# Editing a helical minibinder against a bacterial DUF1579 protein

The target is a bacterial DUF1579 domain-containing protein, or possibly one domain of it.

Target sequence: MNTFVDALLSEKPGIIPEEYDWFKKLIGDWDCDYYDELDGKKRHVKGEWIFRRVLEGIGIQDIFIFPSRETRDNNPQPDGEYGTSLRIFNKNDDCYDVVYTCEGIMKRLTFRKEDDRLVGKVLDEESTYWIFSDITDTGFHWEYVIIDKDGTRNLVCEIFGKK

The site combines β-strands, which offer several hydrophobic side chains, with loops rich in aspartate and glutamate. Facing it is a helical minibinder of 83 residues.

Starting binder sequence: GEEEELREMVREIYEELAEARRAGDSPEDFALARYLRSLLSQLKTLLVMYARSKDPERKRKIYIKAAVLMQQHEERVAEAARQ

Structure prediction before any mutation:
Amino acid sequence: MNTFVDALLSEKPGIIPEEYDWFKKLIGDWDCDYYDELDGKKRHVKGEWIFRRVLEGIGIQDIFIFPSRETRDNNPQPDGEYGTSLRIFNKNDDCYDVVYTCEGIMKRLTFRKEDDRLVGKVLDEESTYWIFSDITDTGFHWEYVIIDKDGTRNLVCEIFGKK
Amino acid sequence: GEEEELREMVREIYEELAEARRAGDSPEDFALARYLRSLLSQLKTLLVMYARSKDPERKRKIYIKAAVLMQQHEERVAEAARQ
């Protein structure tokens, strides 16, 4: 019996009302395709993204990995990530308070639902957003976006998840 | 021009990070790799913004921010070499 895992993992959304259970379709294990631009060329890297309910249902935690554990020995990326986000429902502000961290990176975000998208505003960065969209039982799209003052959308990287 | 210099900054730090990963697992190697990943992330973001901006004044501000980051990096490397 693993006391830590038993304390961490949960099977139910806890106090999260159904109308705010926005991450429920993301729960599970996803094979991911990560895309950005490196040295003027498109880069494609295989990854993993794993979402679970945690902390007696007050939270969602994920583990994001690129290159994936299966592929990273044959396709090492020095800037690869093995990180985690903890997402806590905030009833007072109708949002999720989120932190993501991996080696050398720490981001604080507030996620809100906008139509069919989950839009995370990165709190310590100007006009910077992490966006989940096209969320279904078998797929999702994720984007790291910076919006200039004139409304120009700058895509830093994106991820496609599939089951 | 400035865009090409930004690309070179990104490539330089990417290669330094790759070298830091090959150097080993000492506390100094981990600290260096952690720092370089953070710097690389910032420079990549600035390059994307530079390449997409249509405002010359904004482009110049982005380039200056990247140049400051690189100057700070060069100072850090120089200080480490004195020890």

The binder's first helix lies against the target loop carrying Pro78 and Asp79. Its second runs from target Glu103, past Asp79, to the strand residues Ile146, Asn154 and Val156, and its third reaches target Asp148. Every structure here is predicted, and every effect comes from comparing computed interfaces rather than from measurement.

## Round 1: Arg22 to Ala

Changing Arg22 to Ala in the first helix is predicted to be neutral, so the starting design stays. Neither side chain engages the target consistently, which probably explains the indifference. Elsewhere, binder Arg37 moves its salt bridge from target Glu103 to Glu81.

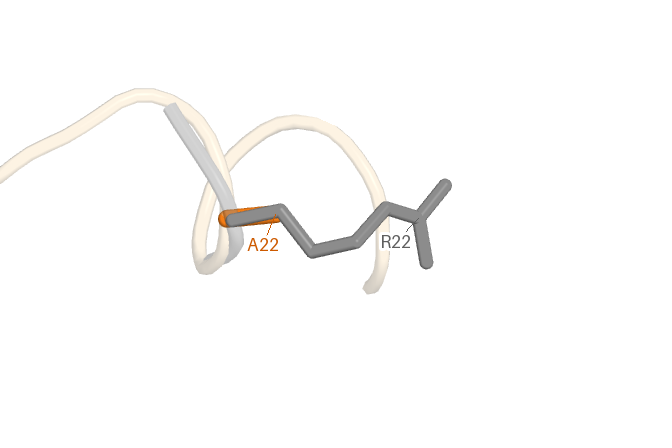
Arg22 to Ala, with the old side chain gray and the new one orange; target residues, blue in close-ups, are too distant to appear here. Dashes in these pictures mark polar contacts in a single prediction; the text counts only contacts that most of the models share.

## Round 2: Leu17 to Ile

Leu17 to Ile, also in the first helix, scores below the starting design and is dropped. Leucine rests against target Pro78 and Asp79, whereas isoleucine reaches only Pro78, and binder Arg37 loses touch with target Ile105. Branching closer to the backbone may fit this loop less well, at least in this version of the binder.

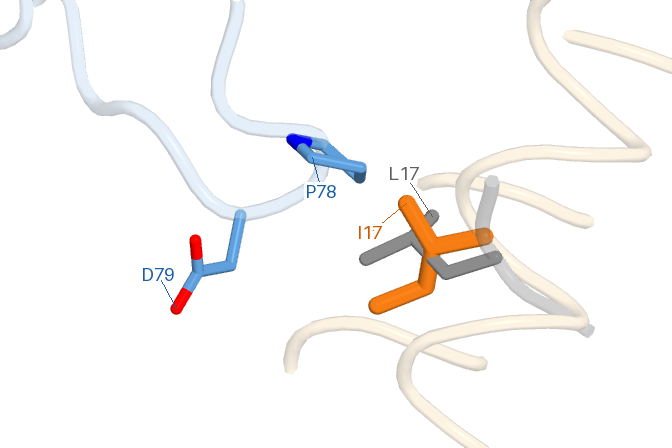
Leu17 to Ile beside target Pro78 and Asp79.

## Round 3: Leu17 to Gly, Arg21 to Lys, Leu40 to Arg, Val48 to Leu

Together, these edits are predicted to impair binding severely, and none is kept. In the starting binder, Leu17, Arg21 and Leu40 surround target Pro78 and Asp79, while Val48 sits on target Asn154 and Val156.

The model cannot place the variant reliably, so its contacts are unknown. Glycine removes a packing side chain and tends to destabilize helices, but any of the edits could contribute.

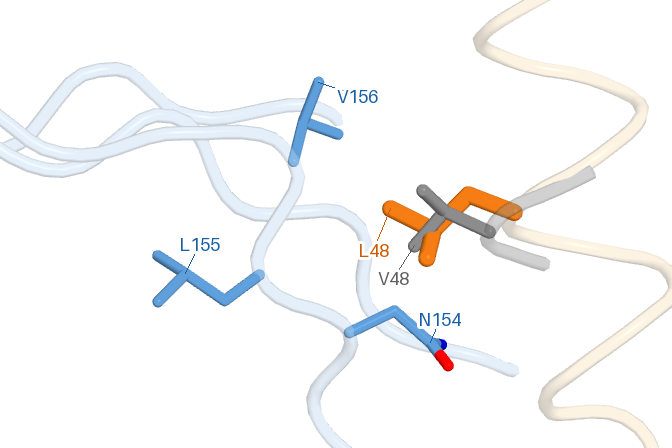
Val48 to Leu beside target Asn154, Leu155 and Val156.

## Round 4: Leu17 to Phe

Leu17 to Phe is expected to hurt, so leucine stays. The ring still meets target Pro78 and Asp79, but binder Leu40 comes away from Asp79, and binder Arg37 loses its salt bridge to target Glu103 while gaining a hydrogen bond to the Asp79 backbone. The extra bulk may unsettle its neighbours around the loop.

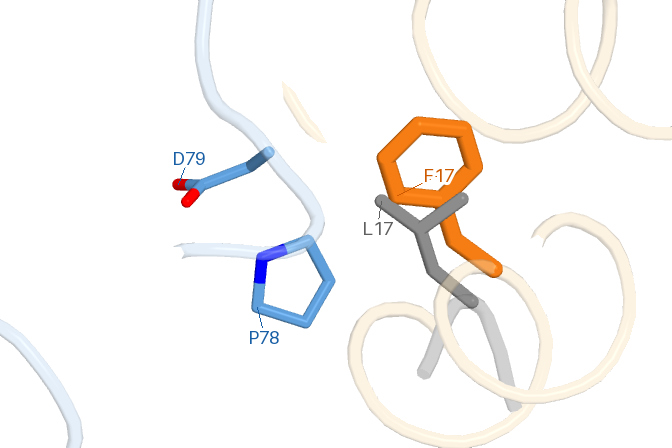
Leu17 to Phe with target Pro78 and Asp79.

## Round 5: Arg11 to Asn, Leu17 to Gln, Arg37 to His, Met49 to Asn

This combination is far less likely to bind, by the model, and is discarded. It makes polar the binder's Leu17 and Met49, which cover target Pro78 and Ile146 respectively. It also shortens binder Arg37, which bonds to target Gly80 and Glu103, and Arg11, which only grazes target Asp39. No dependable complex emerges; lost hydrophobic packing and lost positive charge are both plausible causes.

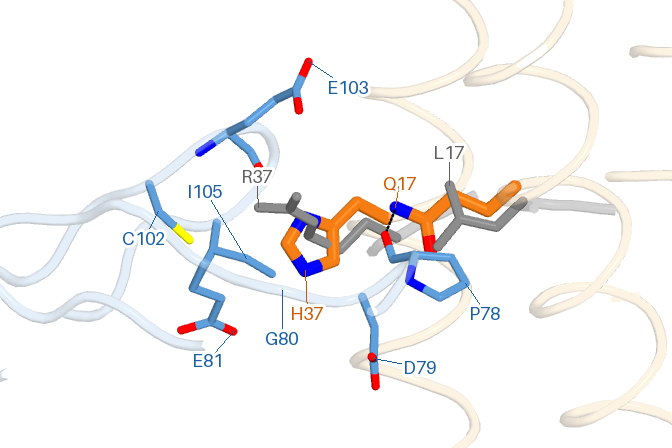
Arg37 to His and Leu17 to Gln near target Pro78, Asp79, Glu81, Glu103 and Ile105.

## Round 6: Arg11 to Gln, Arg37 to Glu, Met49 to Asn, Arg52 to Asp

The variant scores far below the starting design and is set aside. Carboxylates replace binder Arg37, the partner of target Glu103, and binder Arg52, which hydrogen-bonds to the backbone of target Arg153. The binder's placement is again uncertain. Repulsion from an acidic site is a reasonable guess, though it cannot be separated from the edits at positions 11 and 49.

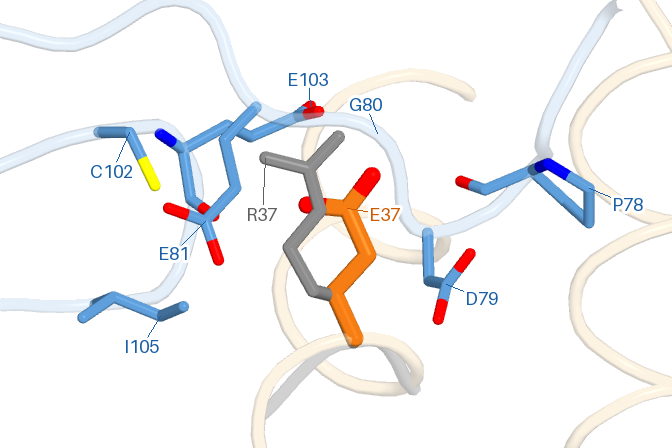
Arg37 to Glu, overlaid on the earlier design's pose, near target Asp79, Gly80, Glu81 and Glu103.

## Round 7: Leu40 to Tyr

Leu40 to Tyr, in the second helix, is predicted to improve binding and gives the best design so far. Leucine simply leans on target Asp79; tyrosine preserves that contact and adds a hydrogen bond. A ring tipped with a hydroxyl seems a better partner for an aspartate than plain hydrocarbon.

Nearby, binder Lys44 gains a hydrogen bond to target Tyr34. Binder Arg37 trades its bonds to target Gly80 and Glu103 for the Asp79 backbone and Glu81, although a similar shift brings no predicted benefit in round 1.

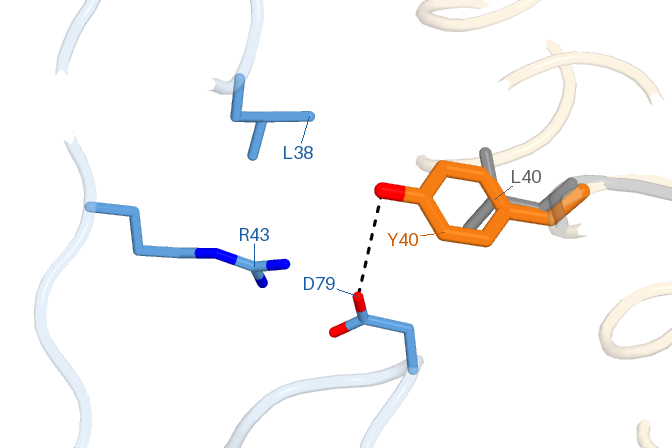
Leu40 to Tyr among target Leu38, Arg43 and Asp79.

## Round 8: Phe30 to Tyr

Phe30 to Tyr, early in the second helix, scores level with the Tyr40 design and is not adopted. Tyrosine settles against target Glu103, which phenylalanine only brushes. Binder Tyr14 gains a hydrogen bond to target Arg43, while binder Leu17 slips off target Asp79. These changes may cancel or may simply matter little.

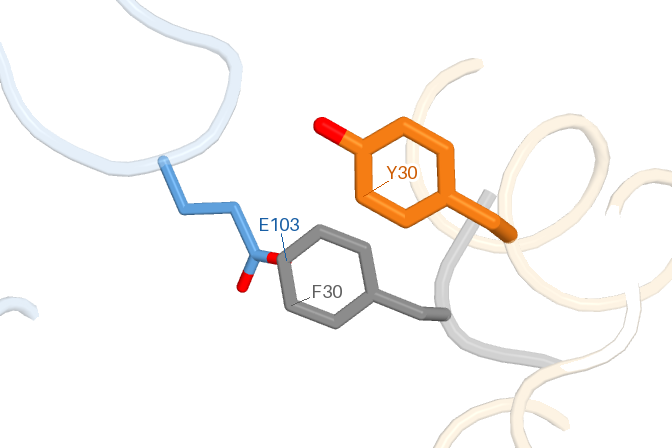
Phe30 to Tyr next to target Glu103.

## Round 9: Tyr40 to Asp

Tyr40 to Asp is predicted to be deleterious, and tyrosine is retained. The hydrogen bond and packing with target Asp79 give way to neighbouring negative charges. Binder Lys44 also abandons target Tyr34 and Asp36 to pair with Asp79. Taken with round 7, this suggests that position 40 benefits from bulk and a hydrogen-bond donor and suffers from an acid.

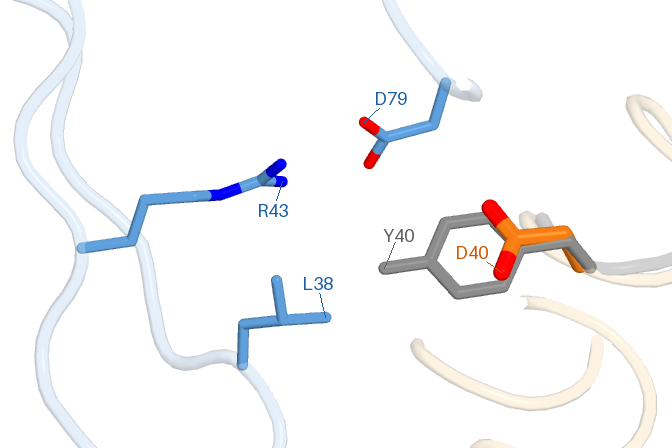
Tyr40 to Asp among target Leu38, Arg43 and Asp79.

## Round 10: Arg52 to Gly

Arg52 to Gly, at the end of the second helix, is expected to help, and it joins Tyr40 in the best design so far. Arginine lies against target Asn154, whereas glycine only skims Thr152 and Asn154. The contacts do not explain the gain. Glycine might ease the turn out of the helix, but that is conjecture.

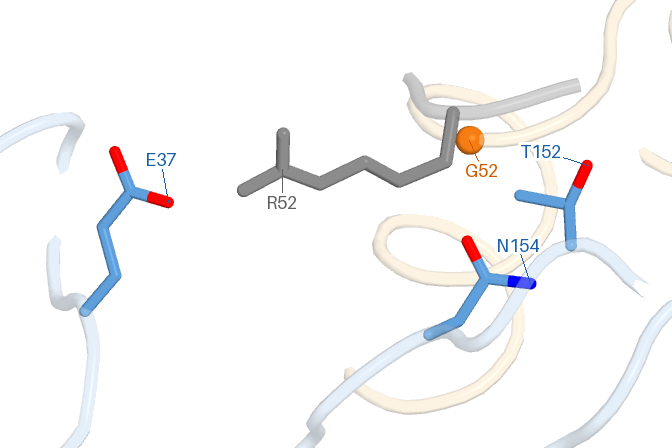
Arg52 to Gly near target Glu37, Thr152 and Asn154.

## Round 11: Arg37 to Gln

Arg37 to Gln leaves predicted binding about the same, so arginine remains. Glutamine gives up the salt bridge to target Glu81, but keeps the packing and backbone hydrogen bond at Asp79 and also meets Ile105. Positive charge therefore looks dispensable here when a long polar side chain can still reach the loop.

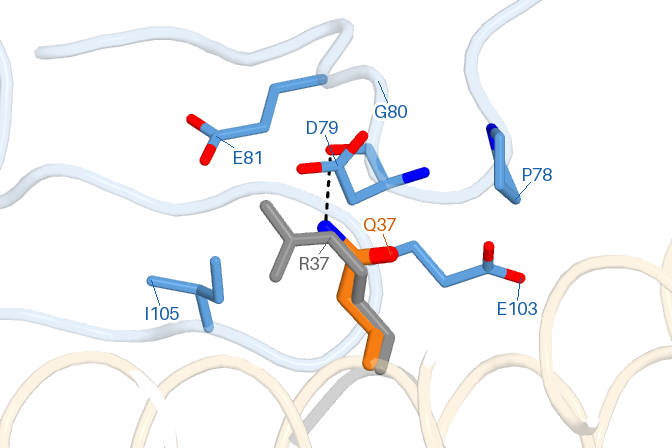
Arg37 to Gln with target Pro78 through Glu81, Glu103 and Ile105.

## Round 12: Leu17 to Ile

Made alongside Tyr40 and Gly52, Leu17 to Ile is predicted to be neutral and is not carried forward. Isoleucine again holds target Pro78 and loses Asp79, and binder Arg21 no longer rests on Pro78. The same edit is predicted to hurt in round 2, so context matters: perhaps binder Tyr40 now secures Asp79 well enough to compensate.

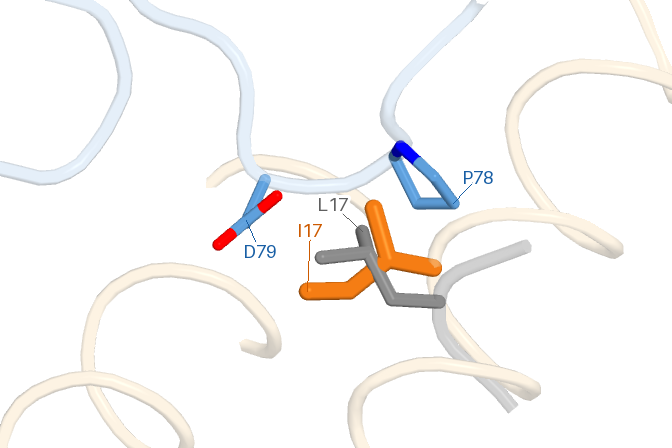
Leu17 to Ile facing target Pro78 and Asp79.

## Round 13: Ser53 to Val

Ser53 to Val, in the loop after the second helix, scores about the same as the best design so far, which stands. Both residues make only glancing contact with target Asp148, so there is probably little for either a hydroxyl or a methyl group to do.

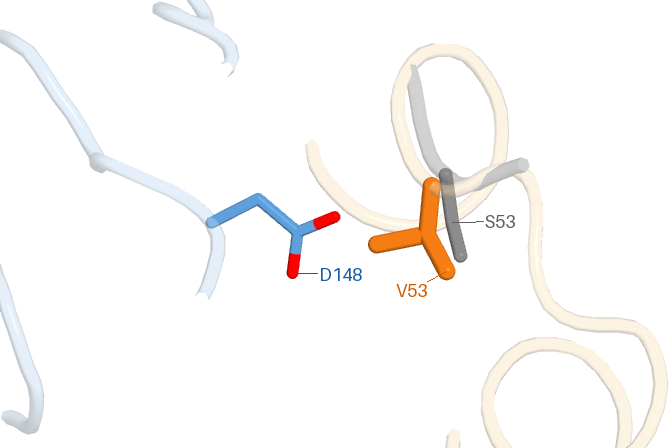
Ser53 to Val near target Asp148.

## Round 14: Arg58 to Pro

With Arg58 to Pro in the third helix, the binder is about as likely to bind, by the model, and the edit is passed over. Arginine forms a salt bridge with target Asp148 but also sits near the positive Lys149. Proline engages neither, so an attraction and a repulsion may disappear together.

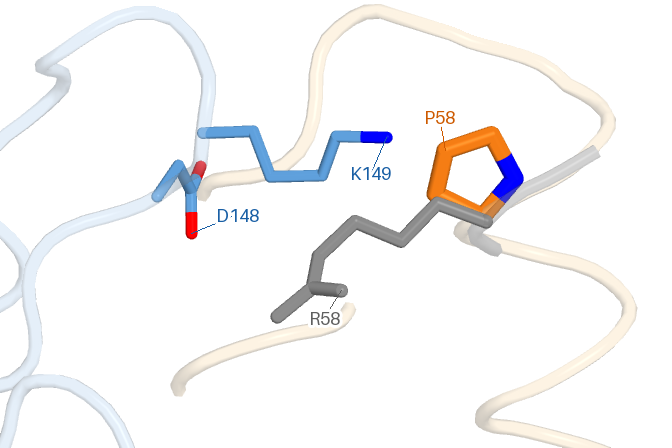
Arg58 to Pro with target Asp148 and Lys149.

## Round 15: Phe30 to Tyr, Thr45 to Val, Met49 to Ala, Arg58 to His

This set is predicted to be beneficial, and all of it enters the best design so far. Binder Thr45 and Met49 both lie on target Ile146 beforehand. Afterwards, Val45 meets target Tyr144, the small Ala49 hardly reaches Ile146, and binder Val48 takes up that contact. Compact nonpolar side chains may fit these strands more closely.

Binder His58 hydrogen-bonds to target Glu126, in place of arginine's encounters with Asp148 and Lys149. Binder Tyr30, neutral alone in round 8, makes no lasting contact. Binder Ser38 gains a hydrogen bond to the target's Gly104 backbone, while binder Tyr14 and Tyr40 lose theirs to target Gln77 and Asp79. No single edit can take the credit.

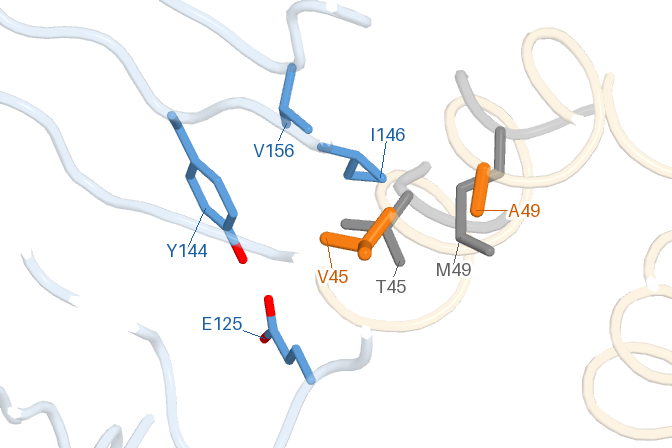
Thr45 to Val and Met49 to Ala with target Glu125, Tyr144, Ile146 and Val156.

## Round 16: Leu47 to Lys

Leu47 to Lys, in the second helix, is expected neither to help nor to hurt, and leucine stays. Leucine has no regular target partner, and lysine only just reaches target Glu37. The hydrogen bonds from binder Tyr14 and Tyr40 return as the one from Ser38 goes, suggesting alternative arrangements of similar merit.

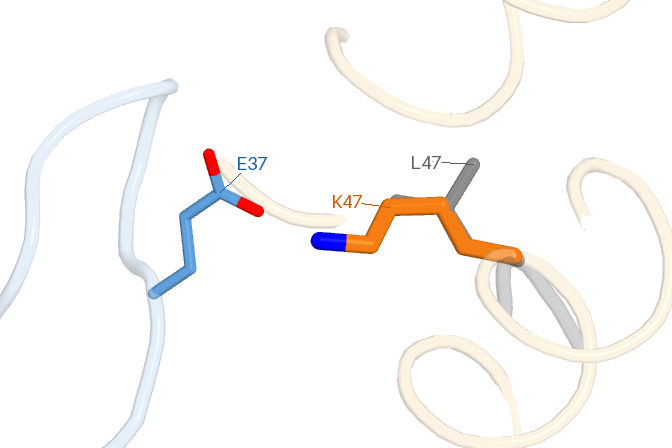
Leu47 to Lys near target Glu37.

## The resulting design and what the target wants

The best design overall comes from round 15 and carries Phe30 to Tyr, Leu40 to Tyr, Thr45 to Val, Met49 to Ala, Arg52 to Gly and Arg58 to His. It scores far above the start, and its interface is predicted with confidence.

Final binder sequence: GEEEELREMVREIYEELAEARRAGDSPEDYALARYLRSLYSQLKVLLVAYAGSKDPEHKRKIYIKAAVLMQQHEERVAEAARQ

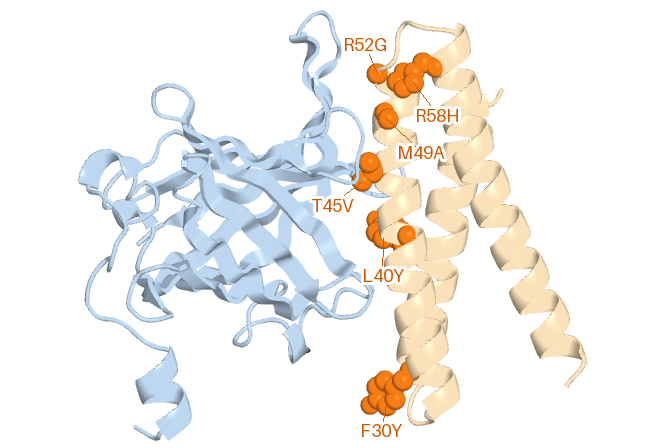
The final complex, with the target pale blue, the binder pale orange and the side chains that differ from the start as orange spheres.

The predictions favor a binder that encloses the target's Pro78 and Asp79 with Tyr14, Leu17, Ala18, Arg21, Arg37 and Tyr40. Tyrosine is preferred to leucine or aspartate at position 40, even though its hydrogen bond comes and goes. Leucine is the most dependable choice tried at 17, and either arginine or glutamine can reach the loop backbone from 37.

Over target Tyr144, Ile146 and Val156, the favored design uses compact nonpolar residues, Val45 and Val48, with small ones at 49 and 52; the evidence for Val45 and Ala49 comes only from a combined edit. Around this patch, binder Arg11, Arg21, Lys44 and Lys54 pair with target Asp39, Glu103, Asp36 and Asp150 respectively, and binder His58 bonds to target Glu126.

The predictions argue against an acid at binder position 40, phenylalanine at 17, and combined edits that strip packing and positive charge from the face presented to this acidic site.